Scientist: An arginine stands out from a helix of the target, with several binder side chains gathered around it. The protein is the organic hydroperoxide resistance transcriptional regulator from Actinomycetes, with this sequence: MRYLHGVTDALALDAQLCFALYSASRATTAAYRPLLEPMGLTYPQYVVMLALWEHDGASVRELGDRLALDSGTLSPLLKRIESLGLITRRRDSADERRVGIHLTDAGRALREQALPVPECIARQSGLTAEEGAQFVHLLRRVATSLRAQPDNTHPDTPHPDTPHPDTTEEPR

The starting design, a helical minibinder, is: MSIERLEKILEEIKALIRIAINMIKSGDTNTEKFSDVANRTSRAAQESDDIEIMLLVDAILAKLLDEFEEKKREKQ

Computed backbone of the complex, before any changes:
């Protein structure tokens, strides 16, 4: 195994999955802005609408599970989307503790304006259709794997097999 | 995003939130006006390209909407 002897740093920013995801997320969000502005949506509002176009009538809990958002984040977001006239919140007649999130006629109609957005983003990404599908698959696998950890304090600790043999620091 | 651009975005958000707060304090219950101010605030947050800023602004606006709706109910 050829690596890391004083030339390559395992902590190098460009090697970090977390920074790559953060950077790509910000660039992606910026690319959405001109596409979402005519629709009157911010990016997180758009993502909620995507989930509701899949599942009109979803509960807050179902949306939170689908979007990996806690209720403290999701509830204000839904209230804002409701104030835009795109959804209503209705108690289930069979179970009054369940609140369903329902598209209005305006919320359903907005879907038509959203149809070209995924293709525009895919084109701007510079990825082929195959690369895009592979990328989405890998991202979903990572998210699923990290969420499946039953306890965030799990005792697994990495054991570096090859400590750096030379740690020379230069003052700056 | 430059610090100068961030500063301009935050100043715009602040100014718009102040307008919404002033409507609530003065008892101005004009729903169309409040909605316009809220939508402009969300649009300013969108210009940051930062999801956390967008979420924060939506949380603030949700609280202000609750206050605004309470004022409307009190005047009816």
């Amino acid at each position: 195994m050829r690596y890391l002897h004083g030339v390559t740093d395992a902590l190098a920013l460009d090697a970090q999955l977390c920074f790559a995801l953060y950077s790509a997320s910000r660039a992606t969000t910026a690319a959405y802005r001109p596409l979402l502005e005519p629709m009157g949506l911010t990016y997180p509002q758009y993502v909620v609408m995507l989930a509701l176009w899949e599942h009109d009538g979803a509960s807050v809990r179902e949306l939170g599970d689908r979007l990996a958002l806690d209720s403290g984040t999701l509830s204000p977001l839904l209230k804002r989307i409701e104030s835009l006239g795109l959804i209503t919140r209705r108690r289930d007649s069979a179970d009054e503790r369940r609140v369903g999130i329902h598209l209005t006629d305006a919320g359903r109609a907005l879907r038509e304006q959203a149809l070209p957005v995924p293709e525009c983003i895919a084109r701007q990404s510079g990825l082929t259709a195959e690369e895009g599908a592979q990328f989405v698959h890998l991202l979903r696998r990572v998210a699923t794997s990290l969420r499946a950890q039953p306890d965030n304090t799990h005792p697994d600790t990495p054991h570096p097999d090859t400590p750096h043999p030379d740690t020379t620091e230069e003052p700056r | 995003m430059s610090i100068e651009r961030l500063e301009k975005i935050l100043e715009e958000i602040k100014a718009l939130i102040r307008i919404a707060i002033n409507m609530i304090k003065s008892g101005d219950t004009n729903t169309e006006k409040f909605s316009d101010v809220a939508n402009r605030t969300s649009r300013a947050a969108q210009e940051s390209d930062d999801i956390e800023i967008m979420l924060l602004v939506d949380a603030i606006l949700a609280k202000l909407l609750d206050e605004f709706e309470e004022k409307k109910r009190e005047k009816q």

Colleague: That is the target's Arg80, and the binder faces it mainly with helices 2 and 3. All the structures and binding changes here are computed, not measured.

Scientist: Are methionine 1 to serine, arginine 5 to serine, alanine 38 to valine and leucine 55 to aspartate favourable for binding?

Colleague: No, they are predicted to be very unfavourable, with no reliable pose. On helix 3, Leu55 rests against the target's Pro44 and Thr73, where burying a charge is probably costly. That may outweigh removing Arg5, on helix 1, from beside the target's like-charged Arg33.

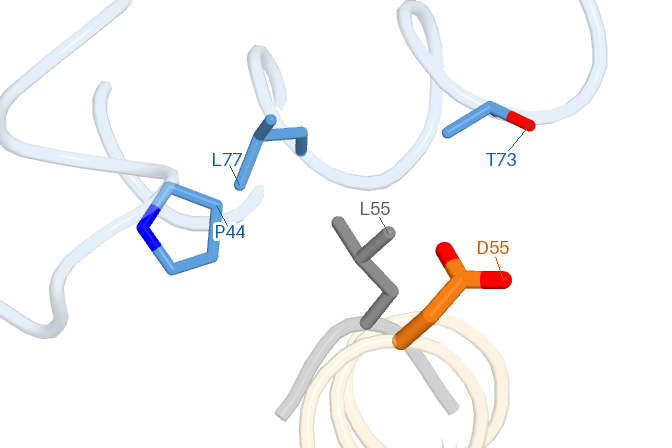
Leucine 55 to aspartate, overlaid on the earlier pose near the target's Pro44 and Thr73, with the old side chain gray, the new orange and target residues blue. These views use one predicted model apiece and draw its polar contacts as dashes; the text follows the consensus of the predictions, so the two can differ.

Scientist: Do serine 48 to glutamine, aspartate 50 to glutamate, aspartate 58 to glutamate and leucine 61 to phenylalanine improve complementarity?

Colleague: No, predicted binding worsens sharply, and the placement becomes uncertain. On helix 3, Asp58 hydrogen-bonds to the target's Gln45 and forms a salt bridge with Arg80, which Leu61 also touches. Larger replacements may crowd that arginine.

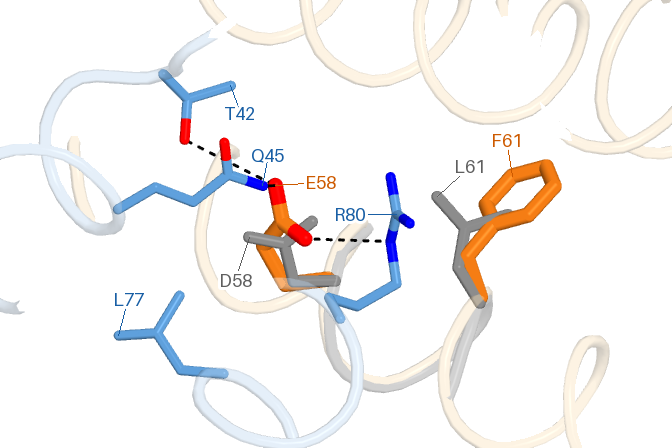
Aspartate 58 to glutamate and leucine 61 to phenylalanine, with the target's Gln45 and Arg80.

Scientist: Should I expect serine 42 to aspartate, glutamine 46 to methionine, aspartate 49 to proline and aspartate 50 to glycine to leave binding intact?

Colleague: Expect a large change for the worse. On helix 2, Asp42 turns a hydrogen bond with the target's Arg80 into a salt bridge, but Asp58 loses its own. Met46 reaches the target's Leu36 and Leu41 while giving up a hydrogen bond to Tyr43's backbone. In the loop, Pro49 cannot keep the salt bridge to the target's Arg33. The losses seem to dominate.

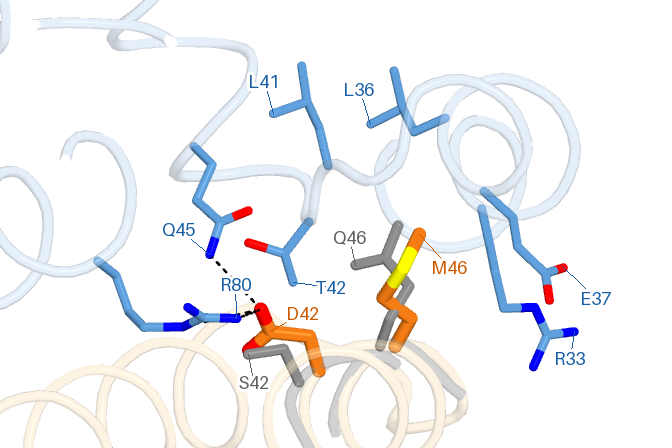
Glutamine 46 to methionine and serine 42 to aspartate, with the target's Leu36, Leu41 and Arg80.

Scientist: Would alanine 38 to asparagine with leucine 61 to lysine be an upgrade?

Colleague: No, a steep predicted downgrade, without a dependable pose. Ala38, on helix 2, grazes the target's Arg80, and Leu61 lies against it. Lysine would put positive charge beside positive charge, a plausible penalty.

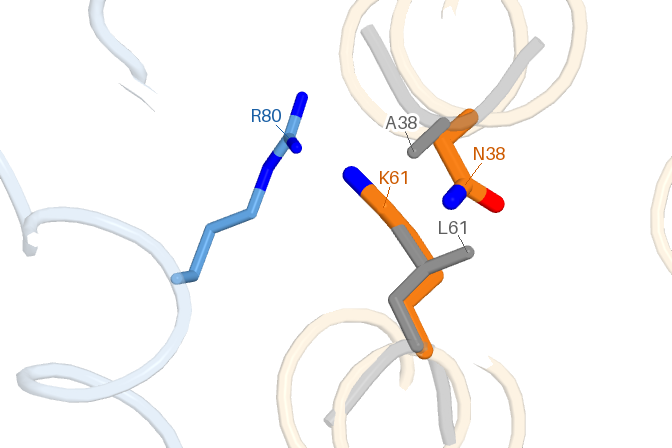
Leucine 61 to lysine and alanine 38 to asparagine, beside the target's Arg80.

Scientist: Could you say whether arginine 5 to lysine, alanine 38 to arginine, asparagine 39 to leucine and leucine 55 to isoleucine are favourable?

Colleague: They are computed to be strongly unfavourable, and no clear pose emerges. Leucine cannot make Asn39's hydrogen bond to the target's Arg80, and Arg38 could repel that arginine. Isoleucine's branching might also alter the fit against the target's Pro44.

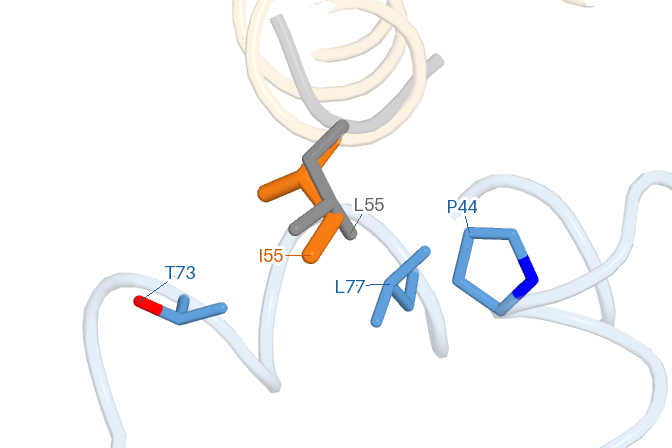
Leucine 55 to isoleucine, near the target's Pro44, Thr73 and Leu77.

Scientist: Do aspartate 49 to arginine and methionine 54 to aspartate improve the fit?

Colleague: No, modelled binding is far worse, with no trustworthy placement. The first reverses the charge that pairs with the target's Arg33. The second puts an acid on helix 3 where methionine covers the target's nonpolar Pro44. Either could be responsible.

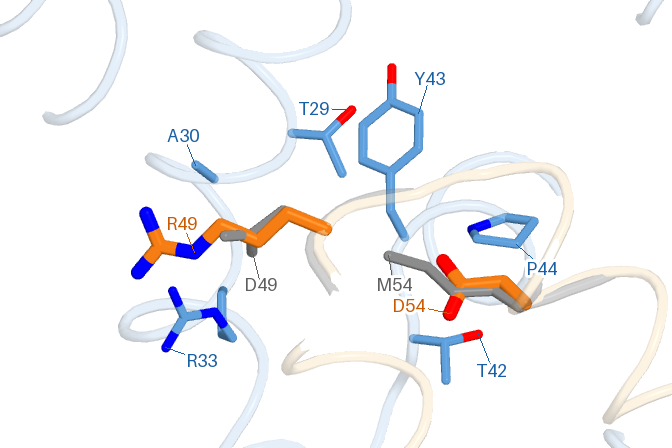
Aspartate 49 to arginine and methionine 54 to aspartate, overlaid on the earlier pose near the target's Arg33 and Pro44.

Scientist: Would alanine 38 to valine, serine 48 to asparagine, aspartate 49 to tyrosine and leucine 55 to aspartate preserve binding or change it?

Colleague: Change it, much for the worse in the prediction, leaving the pose unresolved. Tyrosine has no negative charge for the target's Arg33, and Asp55 again replaces a hydrophobic contact, so the binder probably loses both kinds of grip.

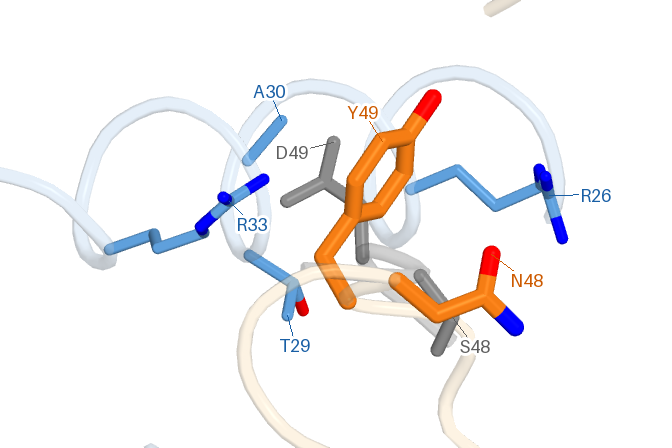
Aspartate 49 to tyrosine and serine 48 to asparagine, with the target's Arg26, Ala30 and Arg33.

Scientist: Suppose someone swaps alanine 38 to leucine, aspartate 49 to glutamate, leucine 61 to valine and leucine 65 to methionine. Is that an upgrade?

Colleague: No, a large predicted downgrade. Glu49 keeps the salt bridge to the target's Arg33, and Met65, on helix 3, extends its contact from the target's Lys79 to Arg80 and Ser83. But Ser42 and Asp58 both lose their bonds to Arg80. Reshaping that arginine's hydrophobic neighbours apparently disturbs its polar partners.

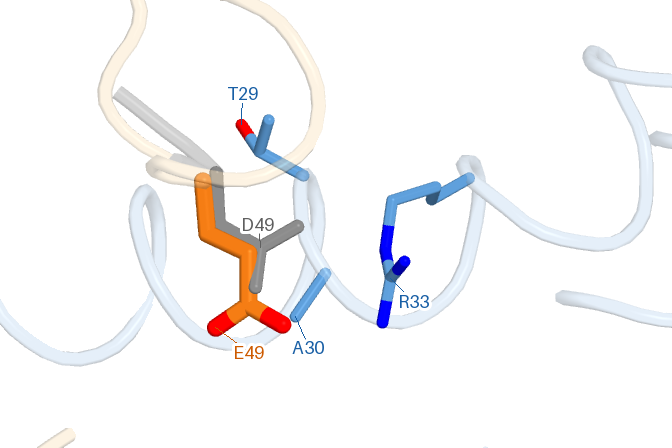
Aspartate 49 to glutamate, with the target's Thr29, Ala30 and Arg33.

Scientist: Is a design with aspartate 50 to glycine, leucine 55 to phenylalanine, alanine 59 to glycine and aspartate 66 to tyrosine favourable?

Colleague: No, it is predicted to be far poorer, with no convincing pose. Along helix 3, tyrosine cannot keep Asp66's salt bridge to the target's Lys79, and glycine removes the methyl group resting on its Pro76. Phenylalanine may also be too bulky for Leu55's place.

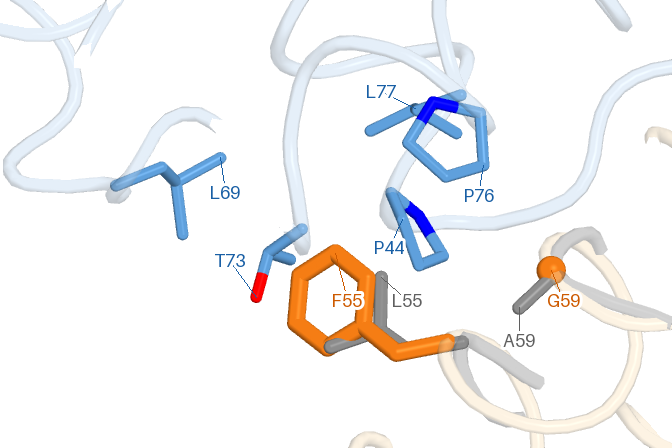
Leucine 55 to phenylalanine and alanine 59 to glycine, with the target's Pro44, Thr73 and Pro76.

Scientist: Is complementarity better with glutamine 46 to glutamate, isoleucine 51 to leucine, methionine 54 to phenylalanine and aspartate 58 to asparagine?

Colleague: No, computed binding falls steeply and the pose is unreliable. Asn58 lacks the charge for the target's Arg80, while the mutations at 51 and 54 reshape the packing on its Tyr43 and Pro44. Their separate effects are unknown.

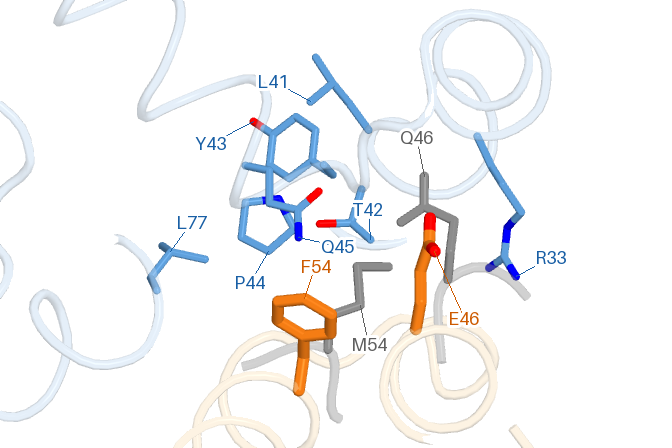
Glutamine 46 to glutamate and methionine 54 to phenylalanine, with the target's Arg33, Tyr43 and Pro44.

Scientist: Should binding stay intact with asparagine 39 to tyrosine and isoleucine 51 to serine?

Colleague: No, expect it to be much worse, with no settled placement. Ile51 begins helix 3 against the target's Tyr43, and small, polar serine would cover that ring poorly. Tyrosine also replaces a compact hydrogen-bond partner of the target's Arg80.

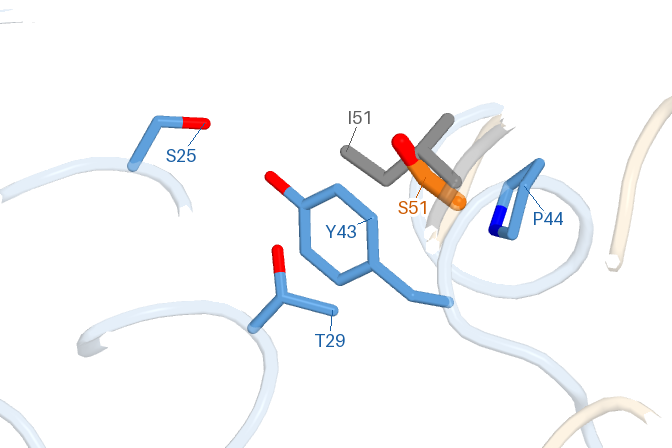
Isoleucine 51 to serine, near the target's Tyr43 and Pro44.

Scientist: Would valine 37 to isoleucine and arginine 43 to lysine be an upgrade?

Colleague: More of a wash in the prediction, so the starting design remains the current lead. Both sit on helix 2, where position 37 makes no steady target contact. Lys43 forms a salt bridge with the target's Glu37, which arginine only brushes, and Met54 gains contact with its Thr42. An exposed ion pair may add little, since water competes for both charges.

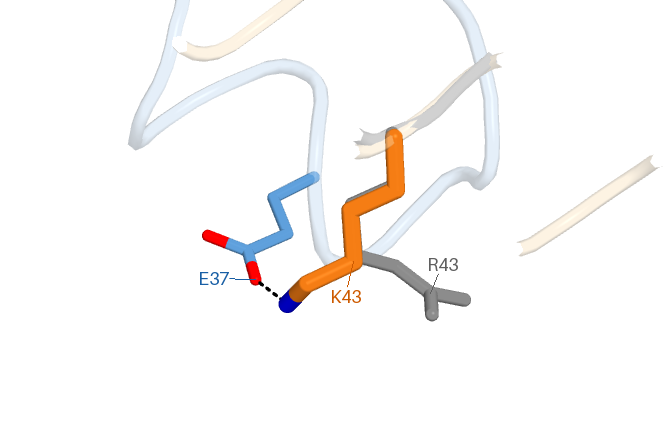
Arginine 43 to lysine, beside the target's Glu37.

Scientist: Are serine 35 to glutamine and glutamine 46 to phenylalanine favourable?

Colleague: Yes, they are predicted to be favourable, and this becomes the current lead. Phe46 gives up glutamine's hydrogen bond but nestles among the target's Tyr32, Arg33, Leu36, Leu41, Thr42 and Tyr43, and its backbone hydrogen-bonds to Arg33. A flat ring probably suits this largely hydrophobic pocket. Gln35, also on helix 2, only skims the target's Arg80, Ser83 and Leu84, though it may contribute.

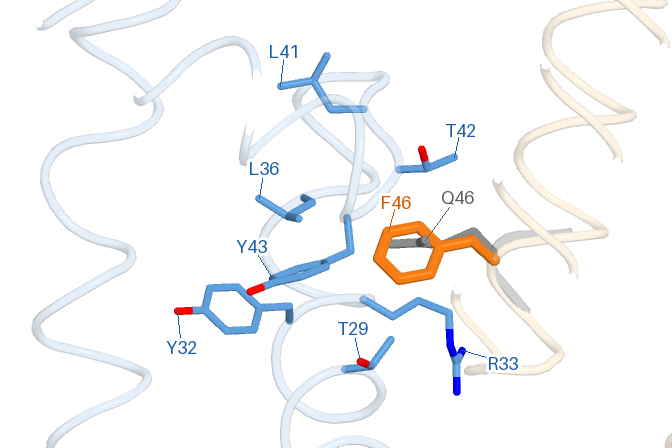
Glutamine 46 to phenylalanine, among the target's Tyr32, Arg33, Leu36, Leu41 and Tyr43.

Scientist: Do methionine 1 to aspartate, alanine 15 to glycine, glutamate 47 to glutamine and alanine 59 to lysine improve complementarity?

Colleague: Yes, predicted binding improves, and all are carried forward. On helix 2, Glu47 barely reaches the target's Arg33, whereas Gln47 hydrogen-bonds to both Arg33 and Glu37; an amide can accept from one and donate to the other. Lys59 keeps the contact with the target's Pro76 and adds Thr73. Asp1 and Gly15 make no steady target contact. No mutation can be credited alone.

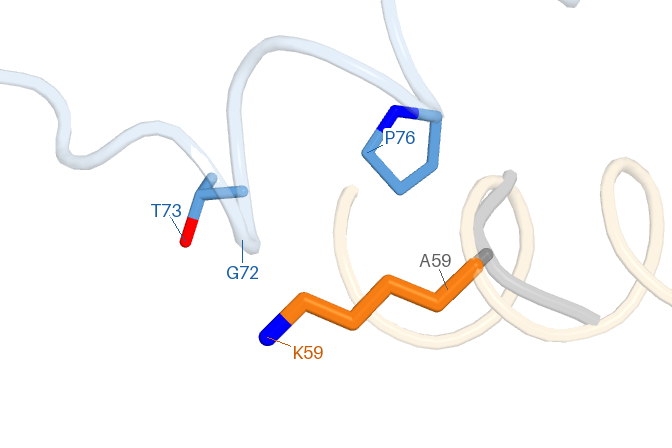
Alanine 59 to lysine, with the target's Gly72, Thr73 and Pro76.

Scientist: Should I expect isoleucine 51 to serine, aspartate 58 to glutamate, leucine 61 to glutamine and aspartate 66 to lysine to change binding?

Colleague: Yes, greatly for the worse, and no credible pose is predicted. Lys66 would face the target's Lys79 with a like charge. Ser51 and Gln61 replace hydrophobic contacts with its Tyr43 and Arg80, and Glu58 may be too long for aspartate's bonding geometry.

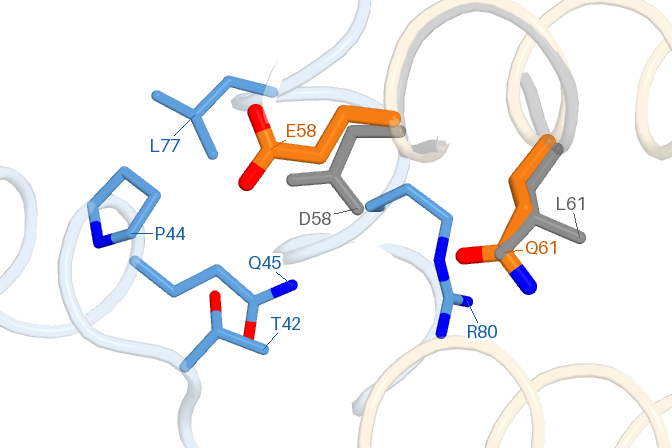
Aspartate 58 to glutamate and leucine 61 to glutamine, overlaid on the earlier pose near the target's Gln45 and Arg80.

Scientist: Suppose we take aspartate 1 to proline, isoleucine 3 to proline, glutamate 52 to aspartate and lysine 72 to leucine. An upgrade?

Colleague: Yes, a predicted upgrade, and now the current lead. At the N-terminus, Pro1 just grazes the target's Arg26; the others, on helices 1 and 3, make no steady target contact. Arg5 is no longer close to the target's Arg33, perhaps easing repulsion, while Gln35 loses touch with its Ser83. The contacts don't clearly explain the gain.

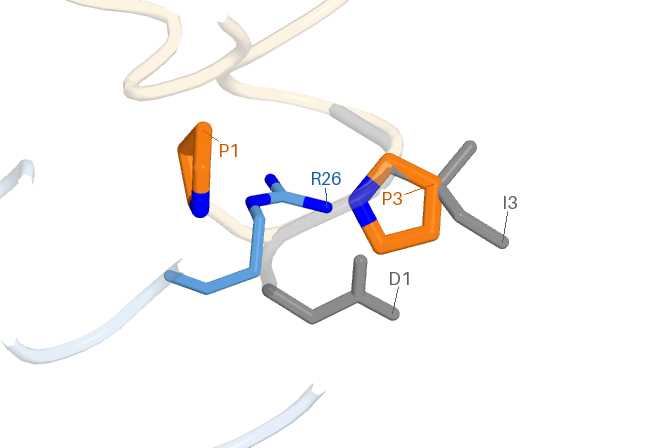
Aspartate 1 to proline and isoleucine 3 to proline near the target's Arg26, with the old binder overlaid on the new pose.

Scientist: Are proline 1 to threonine, phenylalanine 46 to tryptophan, aspartate 50 to glutamate and leucine 55 to methionine favourable?

Colleague: No, they are modelled as very unfavourable. Met55 keeps leucine's contacts, and Glu50, in the loop, gains a salt bridge to the target's Arg26. However, Trp46 trades the target's Tyr43 for Glu37, and Arg5 is back beside its Arg33. The larger ring may fit the pocket less well.

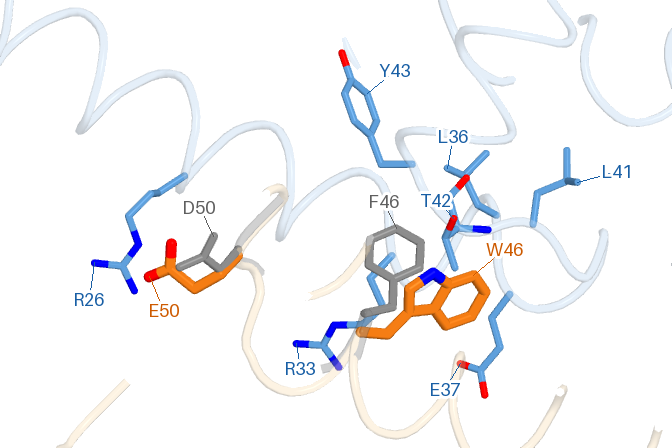
Phenylalanine 46 to tryptophan and aspartate 50 to glutamate, with the target's Arg26, Glu37 and Tyr43.

Scientist: Do alanine 38 to tryptophan, asparagine 39 to aspartate, phenylalanine 46 to leucine and aspartate 49 to asparagine improve the fit?

Colleague: No, predicted binding is far worse. Trp38 presses on the target's Arg80 and Asp39 forms a salt bridge with it, but Ser42, Asp58 and Leu61 lose their hydrogen bond, salt bridge and packing there. Leu46 misses the target's Leu36, Leu41 and Tyr43, and Asn49 offers its Arg33 only a hydrogen bond. The new contacts apparently cannot compensate.

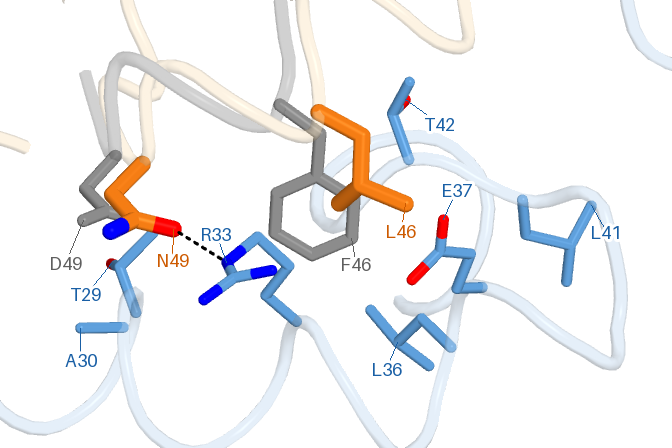
Phenylalanine 46 to leucine and aspartate 49 to asparagine, with the target's Arg33, Leu36 and Leu41.

Scientist: Which design is best overall?

Colleague: The one combining Pro1, Pro3, Gly15, Gln35, Phe46, Gln47, Asp52, Lys59 and Leu72. It is predicted to bind far better than the start, with a confidently modelled interface: PSPERLEKILEEIKGLIRIAINMIKSGDTNTEKFQDVANRTSRAAFQSDDIDIMLLVDKILAKLLDEFEEKLREKQ

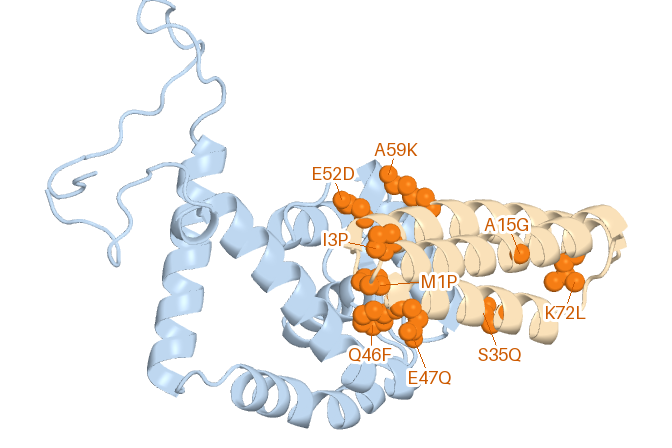
The final complex, with the target pale blue, the binder pale orange and side chains differing from the start as orange spheres.

Scientist: What does this target want from a binder?

Colleague: The predictions favour surrounding the target's Arg80 with small Ala38, hydrogen-bonding Ser42, acidic Asp58 and hydrophobic Leu61. They favour phenylalanine at 46 for the pocket by the target's Leu36, Leu41 and Tyr43, glutamine at 47 to link its Arg33 and Glu37, and aspartate at 49 for Arg33. On helix 3, Ile51, Met54 and Leu55 supply nonpolar cover for the target's Tyr43, Pro44 and Thr73. Lys59 and Ala62 rest on its Pro76, while Leu65 and the acids Asp66 and Glu69 meet its Lys79.

Since the mutations come in groups, these preferences are inferences. The predictions argue against polar replacements in the hydrophobic patch, positive charges facing the target's Arg33, Lys79 or Arg80, and added bulk or rival acids that pull Arg80 away from Asp58.